User: How can a small binder grip a site where an exposed, largely nonpolar helix lies beside glycine-rich loops? The helix offers surface to bury, while the loops present backbone groups that need hydrogen-bond partners. The target is a DUF4304 domain-containing protein from an unclassified Mesorhizobium.

Target sequence: MAENEHGRIIASQAKIVLKPAGFRRKGQSRIWIADRGFWLSVVEFQPSSWSKGTYLNVAVHWLWGSLPETITFDRFERIGQFVPFESPAQFLPAVDQMAKKVVEIDQVHRSMFPSVQATAKILVNEIAAGRLRRVGGLPRRGGGRFGW

Starting minibinder: MRDSLRELRIRRAAEMVIALISAFVEDADSVSDVTLSKDPETGDDRLTFVVRHKGRRFEIQIIRDAETGAYDVRAREID

Predicted structure:
């Protein structure tokens, strides 16, 4: 069962680190978003149904392919392993470190996608190389992929 | 002037769709099988075309959501 304490630690540490980098919390969720022009930088502190703690998921959301109210994880990556909540003293610095990693990954994405034109060329090359089958859409959890 | 998120998405989609088409076409050996259709159940518009690139063929689909005006771009290699 998730408790308010570890969720509040996530929210407070994410705010300290992510807000200066341009991220804003989506409502009261565990998702933070930064507007990067033609894409959104997305981070999710994903809970586990089995234990207290969090996964760290980062993603890019393209602003051309989704319904207006939907944020899809168009380029998704889970960072590291599940970080259990064992104590505030253990969890605080772990979340701080996770948030700092998000900022690093966001910087990598910002250099990858500096313009619409450069991004289009990257996506075409990834399709040609077989590394990408669609632009947009998040694969379902569990690793399954639909053919197209 | 401020734009709603919906208007921003539509503007960004048009920019990206043009950029993707340009990127596919610039390096393509040929472009063929251009079709424009409308899904009778959803009203979505669909532009489909095939590009040949270095001996490989890719089907490109550009779908415009009838309700939101947002675009989706899909690509896959075909035989």

Model: The binder meets it with its first helix and a sheet, whose fifth strand runs along the target's loops. All structures and binding effects here are inferred by computation, not observed.

User: What does R to K at position 56, in the binder's fourth strand, do?

Model: Predicted binding is unchanged. R56 hydrogen-bonds to the backbone of the target's A128, whereas lysine finds no lasting partner, so that bond seems dispensable. The starting design stays.

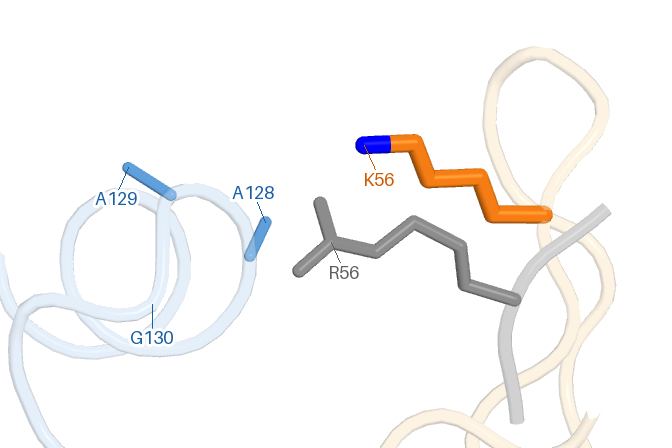
R to K at position 56 near the target's A128, A129 and G130, with the old side chain gray, the new one orange and target residues blue. Each close-up shows one of several predicted models, with close polar atoms joined by dashes; the text goes by what most predictions agree on, which may be fewer bonds.

User: And R to L at position 12 with D to E at position 72?

Model: Predicted binding is improved, making this the best design so far. On the helix, L12 gives up arginine's hydrogen bond to the target's G37, keeps F38 and L63, and adds W64, a nonpolar cluster suited to leucine. On the fifth strand, D72 only grazes the target's V135, but the longer E72 lies against G136 and G137 and forms a salt bridge with R134. Either mutation could be responsible.

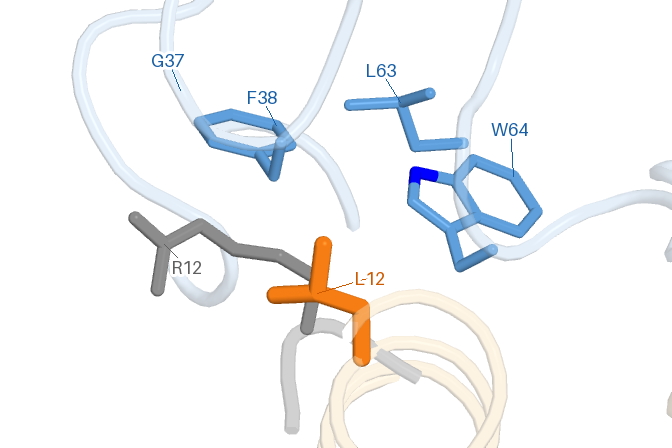
R to L at position 12, with the target's G37, F38, L63 and W64.

User: What about H to M at position 53 and A to G at position 70?

Model: This variant is a far better predicted binder, and both mutations carry forward. H53, in the third strand, has no consistent contact, while methionine settles against the target's A128. G70 loses alanine's contacts with the target's S66 and L67. Added nonpolar burial or a freer backbone might help, but their contributions cannot be separated.

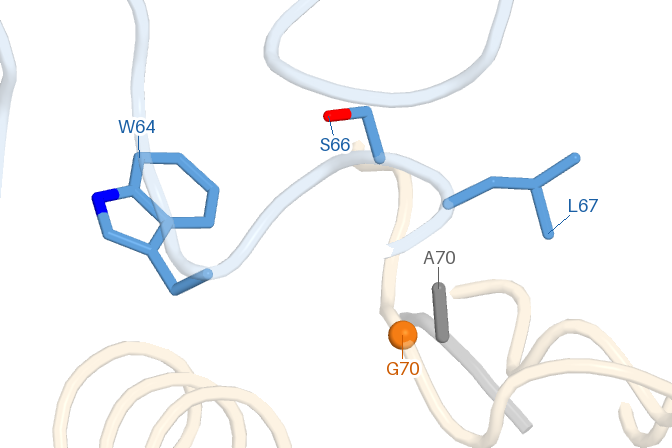
A to G at position 70, beside the target's W64, S66 and L67.

User: How do E to F at position 15 and Y to Q at position 71 fare?

Model: They rank worse and are dropped. E15 rests on the target's V116, which phenylalanine only brushes despite being more hydrophobic. Both tyrosine and glutamine at 71 merely skim the target's loops, so the contacts single out neither mutation.

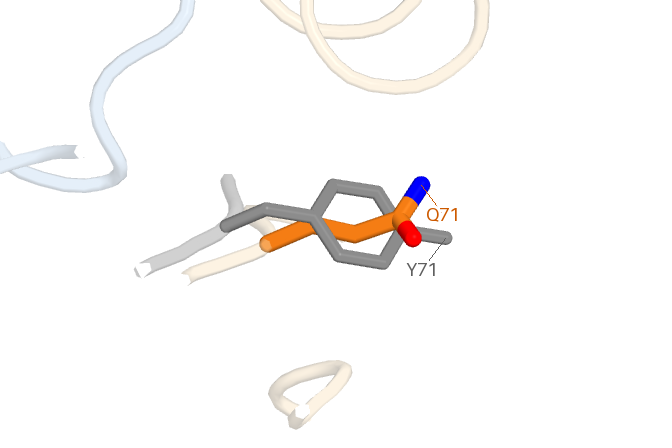
Y to Q at position 71, with no target residue close enough to draw.

User: What happens with A to L at position 75, in the fifth strand?

Model: Predicted binding is weaker, so alanine stays. Leucine still touches the target's I127, but the backbone hydrogen bond to its R133 disappears and the binder shifts. The extra bulk probably pushes the strand away.

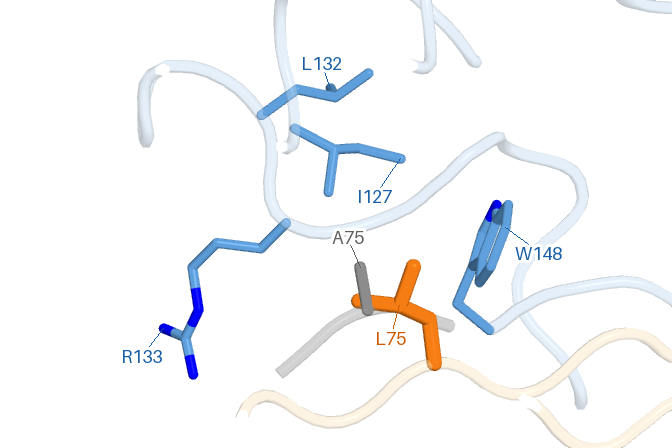
A to L at position 75, among the target's I127, L132, R133 and W148.

User: And A to I at position 75?

Model: It also scores below the best design so far. Again the target's I127 remains in contact, the bond to its R133 goes and the binder moves. Two differently branched side chains behaving alike suggests that space is limited.

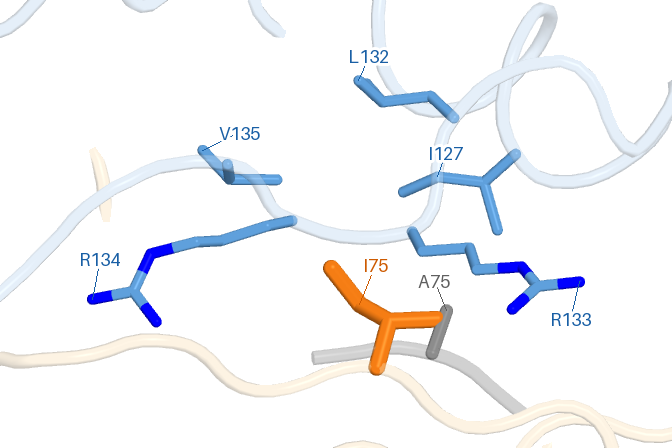
A to I at position 75, with the target's I127 and L132 through V135.

User: What about R to F at position 56 with I to M at position 60?

Model: Predicted binding is greatly reduced, and neither is kept. F56 loses the bond to the target's A128, though lysine does so harmlessly. M60, on the same strand, presses on the target's I127, which isoleucine hardly reaches, and the binder's A75 loses that contact. Crowding is plausible, but the phenylalanine could also contribute.

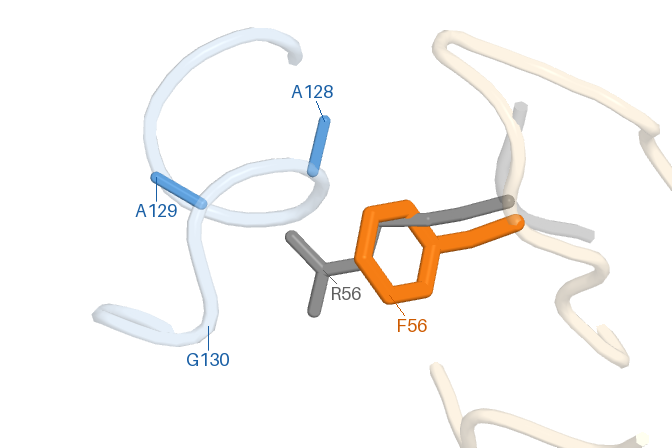
R to F at position 56, near the target's A128, A129 and G130.

User: How does A to E at position 23, on the helix, do?

Model: It ranks far worse and is discarded. A23 fits against the target's K121 and V124. Glutamate keeps these, adds A120 and hydrogen-bonds to Q117, but squeezing a charged group between helices probably costs more than those contacts repay.

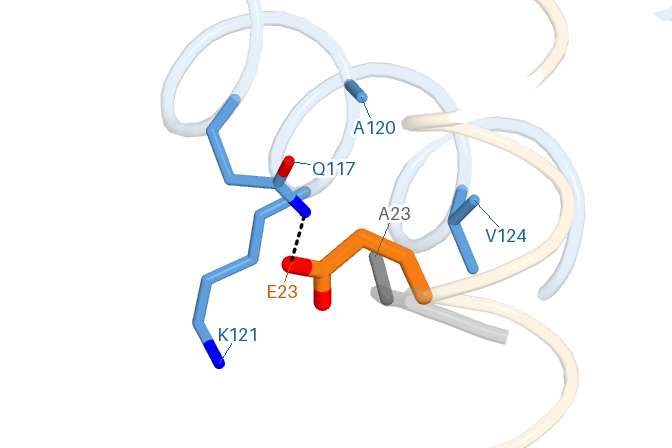
A to E at position 23, facing the target's Q117, A120, K121 and V124.

User: And R to L at position 9 with M to L at position 16?

Model: The result is a much poorer predicted binder, so both are left behind. R9 hydrogen-bonds to the target's L63 and S66, while M16 spans its W64, V116, T119 and A120. The binder docks differently, with neither leucine holding a contact, which suggests at least one original residue anchors the helix.

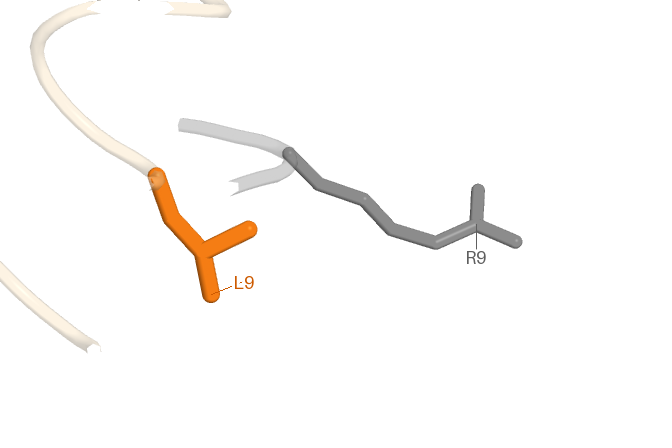
R to L at position 9, with the old binder laid onto the new pose and no target residue near enough to draw.

User: What of L to K at position 5 and R to H at position 56?

Model: The variant ranks about level and is not adopted. L5 has no regular partner, and lysine brings a like charge near the target's R24. H56 drops the bond to the target's A128, again at no evident cost.

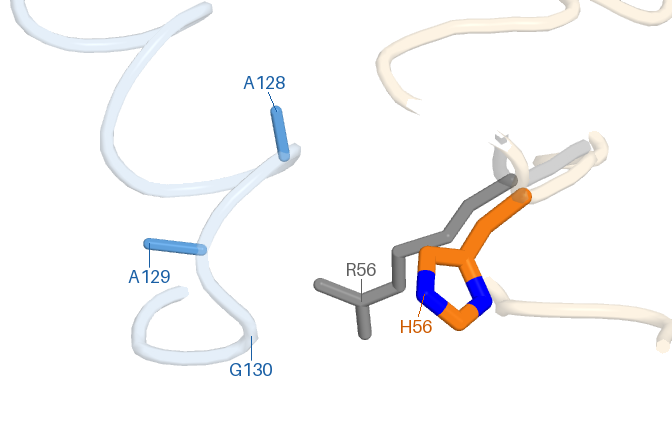
R to H at position 56, beside the target's A128, A129 and G130.

User: What follows from R to Q at position 2 and L to F at position 20?

Model: Predicted binding holds steady, so the design stays as it is. Q2 loses a faint contact with the target's E69. F20 extends leucine's reach from the target's A120 and L123 to V124 and V135, while the binder's A13 and M16 each lose a partner. The ring seems to fit without net benefit.

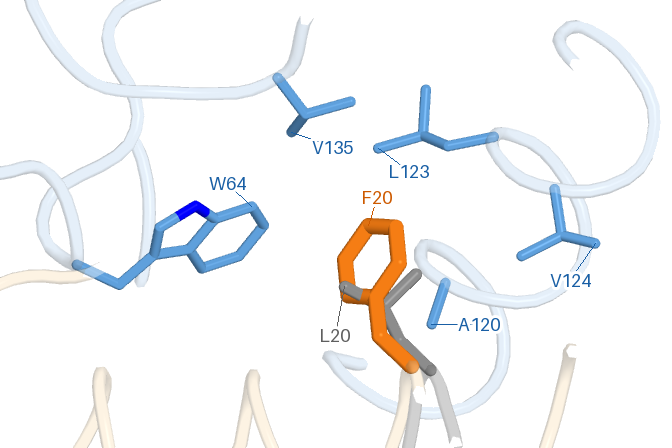
L to F at position 20, among the target's W64, A120, L123, V124 and V135.

User: And M to V at position 16 with E to D at position 72?

Model: Predicted binding is much weaker, and M16 and E72 remain. Valine keeps the target's W64 and V116 but misses T119 and A120. Aspartate only skims the target's loop and loses the R134 salt bridge. Both side chains are shorter, so lost reach at either position could explain it.

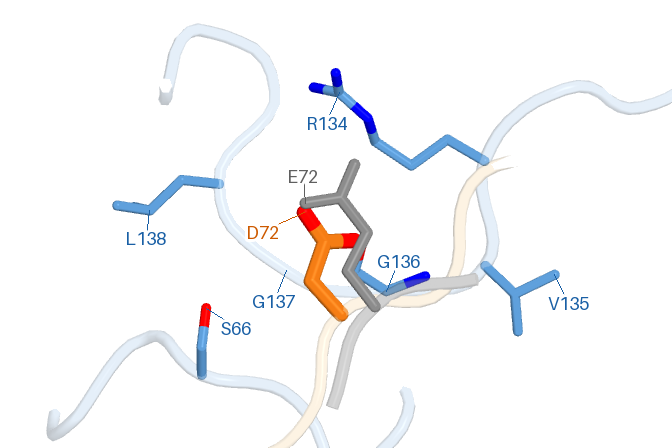
E to D at position 72, with the target's S66 and R134 through L138.

User: What does L to V at position 12 do?

Model: It scores about the same, and leucine stays. Both side chains touch the target's F38 and W64, so a smaller nonpolar residue apparently suffices.

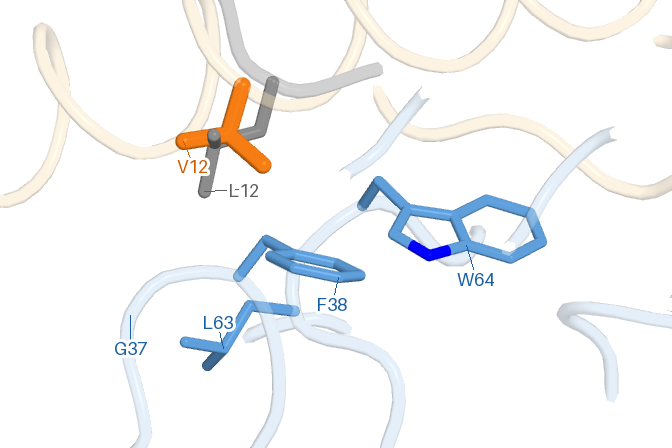
L to V at position 12, by the target's G37, F38, L63 and W64.

User: How about Y to V at position 71?

Model: This ranks better and becomes the best design so far. Tyrosine only grazes the target's loops, whereas V71 forms backbone hydrogen bonds with its W64 and S66. Valine favors strand geometry and may position the backbone better. Smaller size alone is a doubtful explanation, since the glutamine variant lacks these bonds.

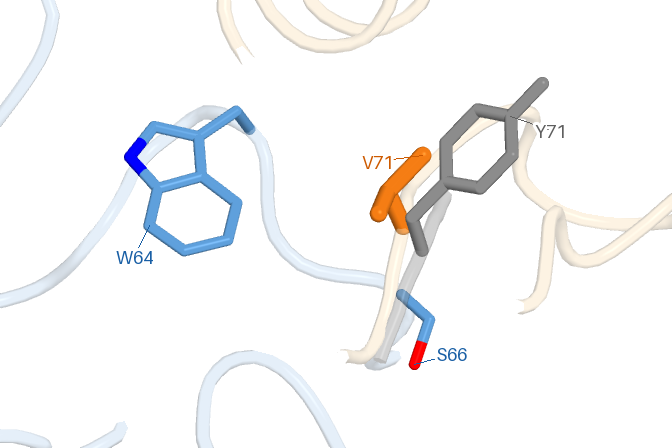
Y to V at position 71, alongside the target's W64 and S66.

User: And R to A at position 56 with D to E at position 65?

Model: Predicted binding is essentially unchanged, and neither carries forward. A56 gives up the bond to the target's A128. D65 touches the target's S66 and E65 hydrogen-bonds to it, but the binder's T68 loses its own bond there, perhaps an even trade.

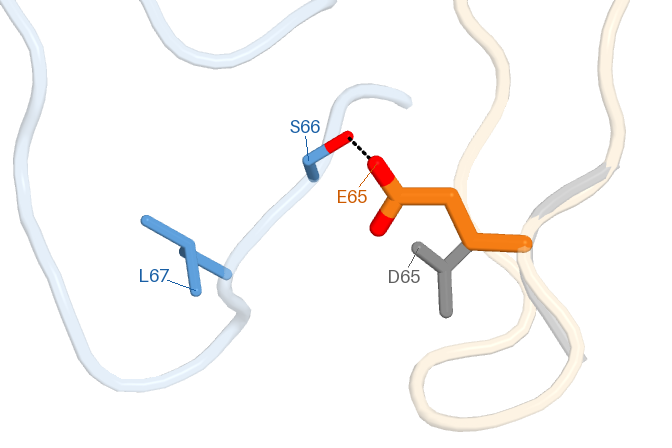
D to E at position 65, near the target's S66 and L67.

User: What about V to L at position 73?

Model: It ranks much the same, so valine stays. Leucine preserves the packing and backbone bond with the target's V135 and also reaches I127. This strand position seems to tolerate a little more bulk.

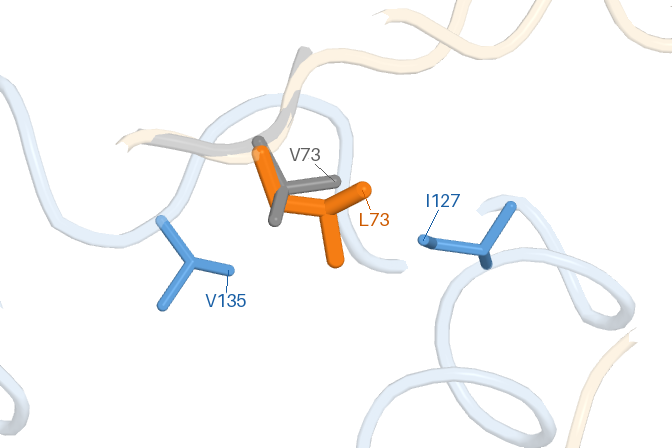
V to L at position 73, with the target's I127 and V135.

User: And L to Q at position 20 with A to R at position 23?

Model: The variant scores far below the best design so far. L20 and A23 lie against the target's A120, with A23 also meeting K121 and V124. After mutation the binder sits differently: Q20 has no stable contact and R23 just brushes the target's R141. Polar groups likely suit this helix face poorly, though neither mutation is isolated.

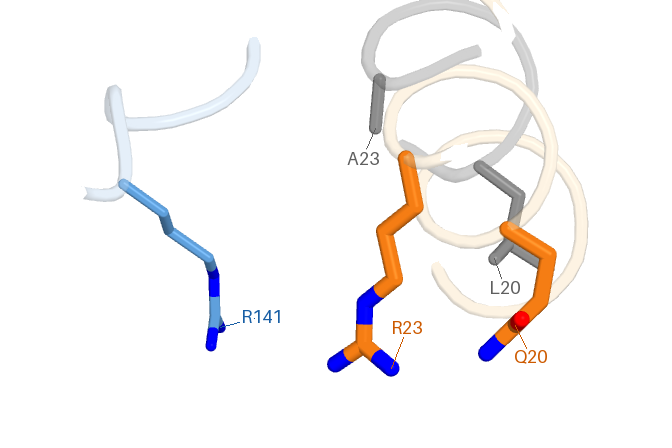
L to Q at position 20 and A to R at position 23, with the old binder laid onto the new pose and the target's R141 drawn.

User: Which design is best overall?

Model: The one carrying L12, M53, G70, V71 and E72. It is a far better predicted binder than the start, with a confidently modelled interface.

Final sequence: MRDSLRELRIRLAAEMVIALISAFVEDADSVSDVTLSKDPETGDDRLTFVVRMKGRRFEIQIIRDAETGGVEVRAREID

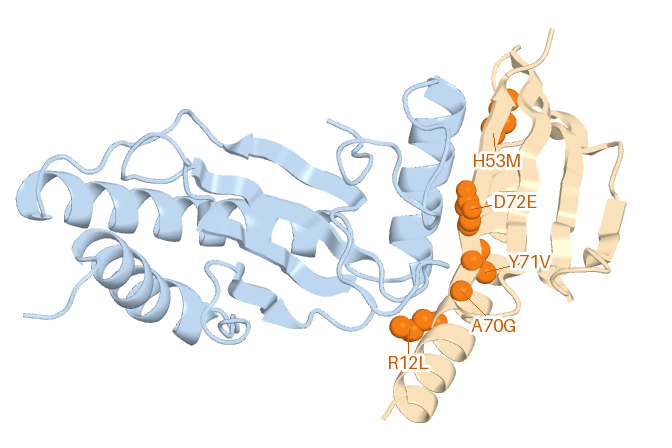
The final complex, with the target pale blue, the binder pale orange and side chains that differ from the start as orange spheres.

User: So what does this target want from a binder?

Model: The predictions favor a nonpolar helix face: leucine or valine at 12 against the target's F38 and W64, methionine at 16 reaching from W64 to A120, leucine or phenylalanine at 20, and alanine at 23. The binder's M53 and F58 cover the target's A128.

They also favor a fifth strand bonded backbone to backbone with the target's loops, with valine at 71, valine or leucine at 73, and alanine at 75. Glutamate at 72 reaches the target's R134. Support for R9, M16, M53, G70 and E72 comes only from paired mutations, while position 56 accepts several residues.

They disfavor bulk at 75, charged residues at 23 and, less certainly, a polar residue at 20 or shorter side chains at 16 and 72.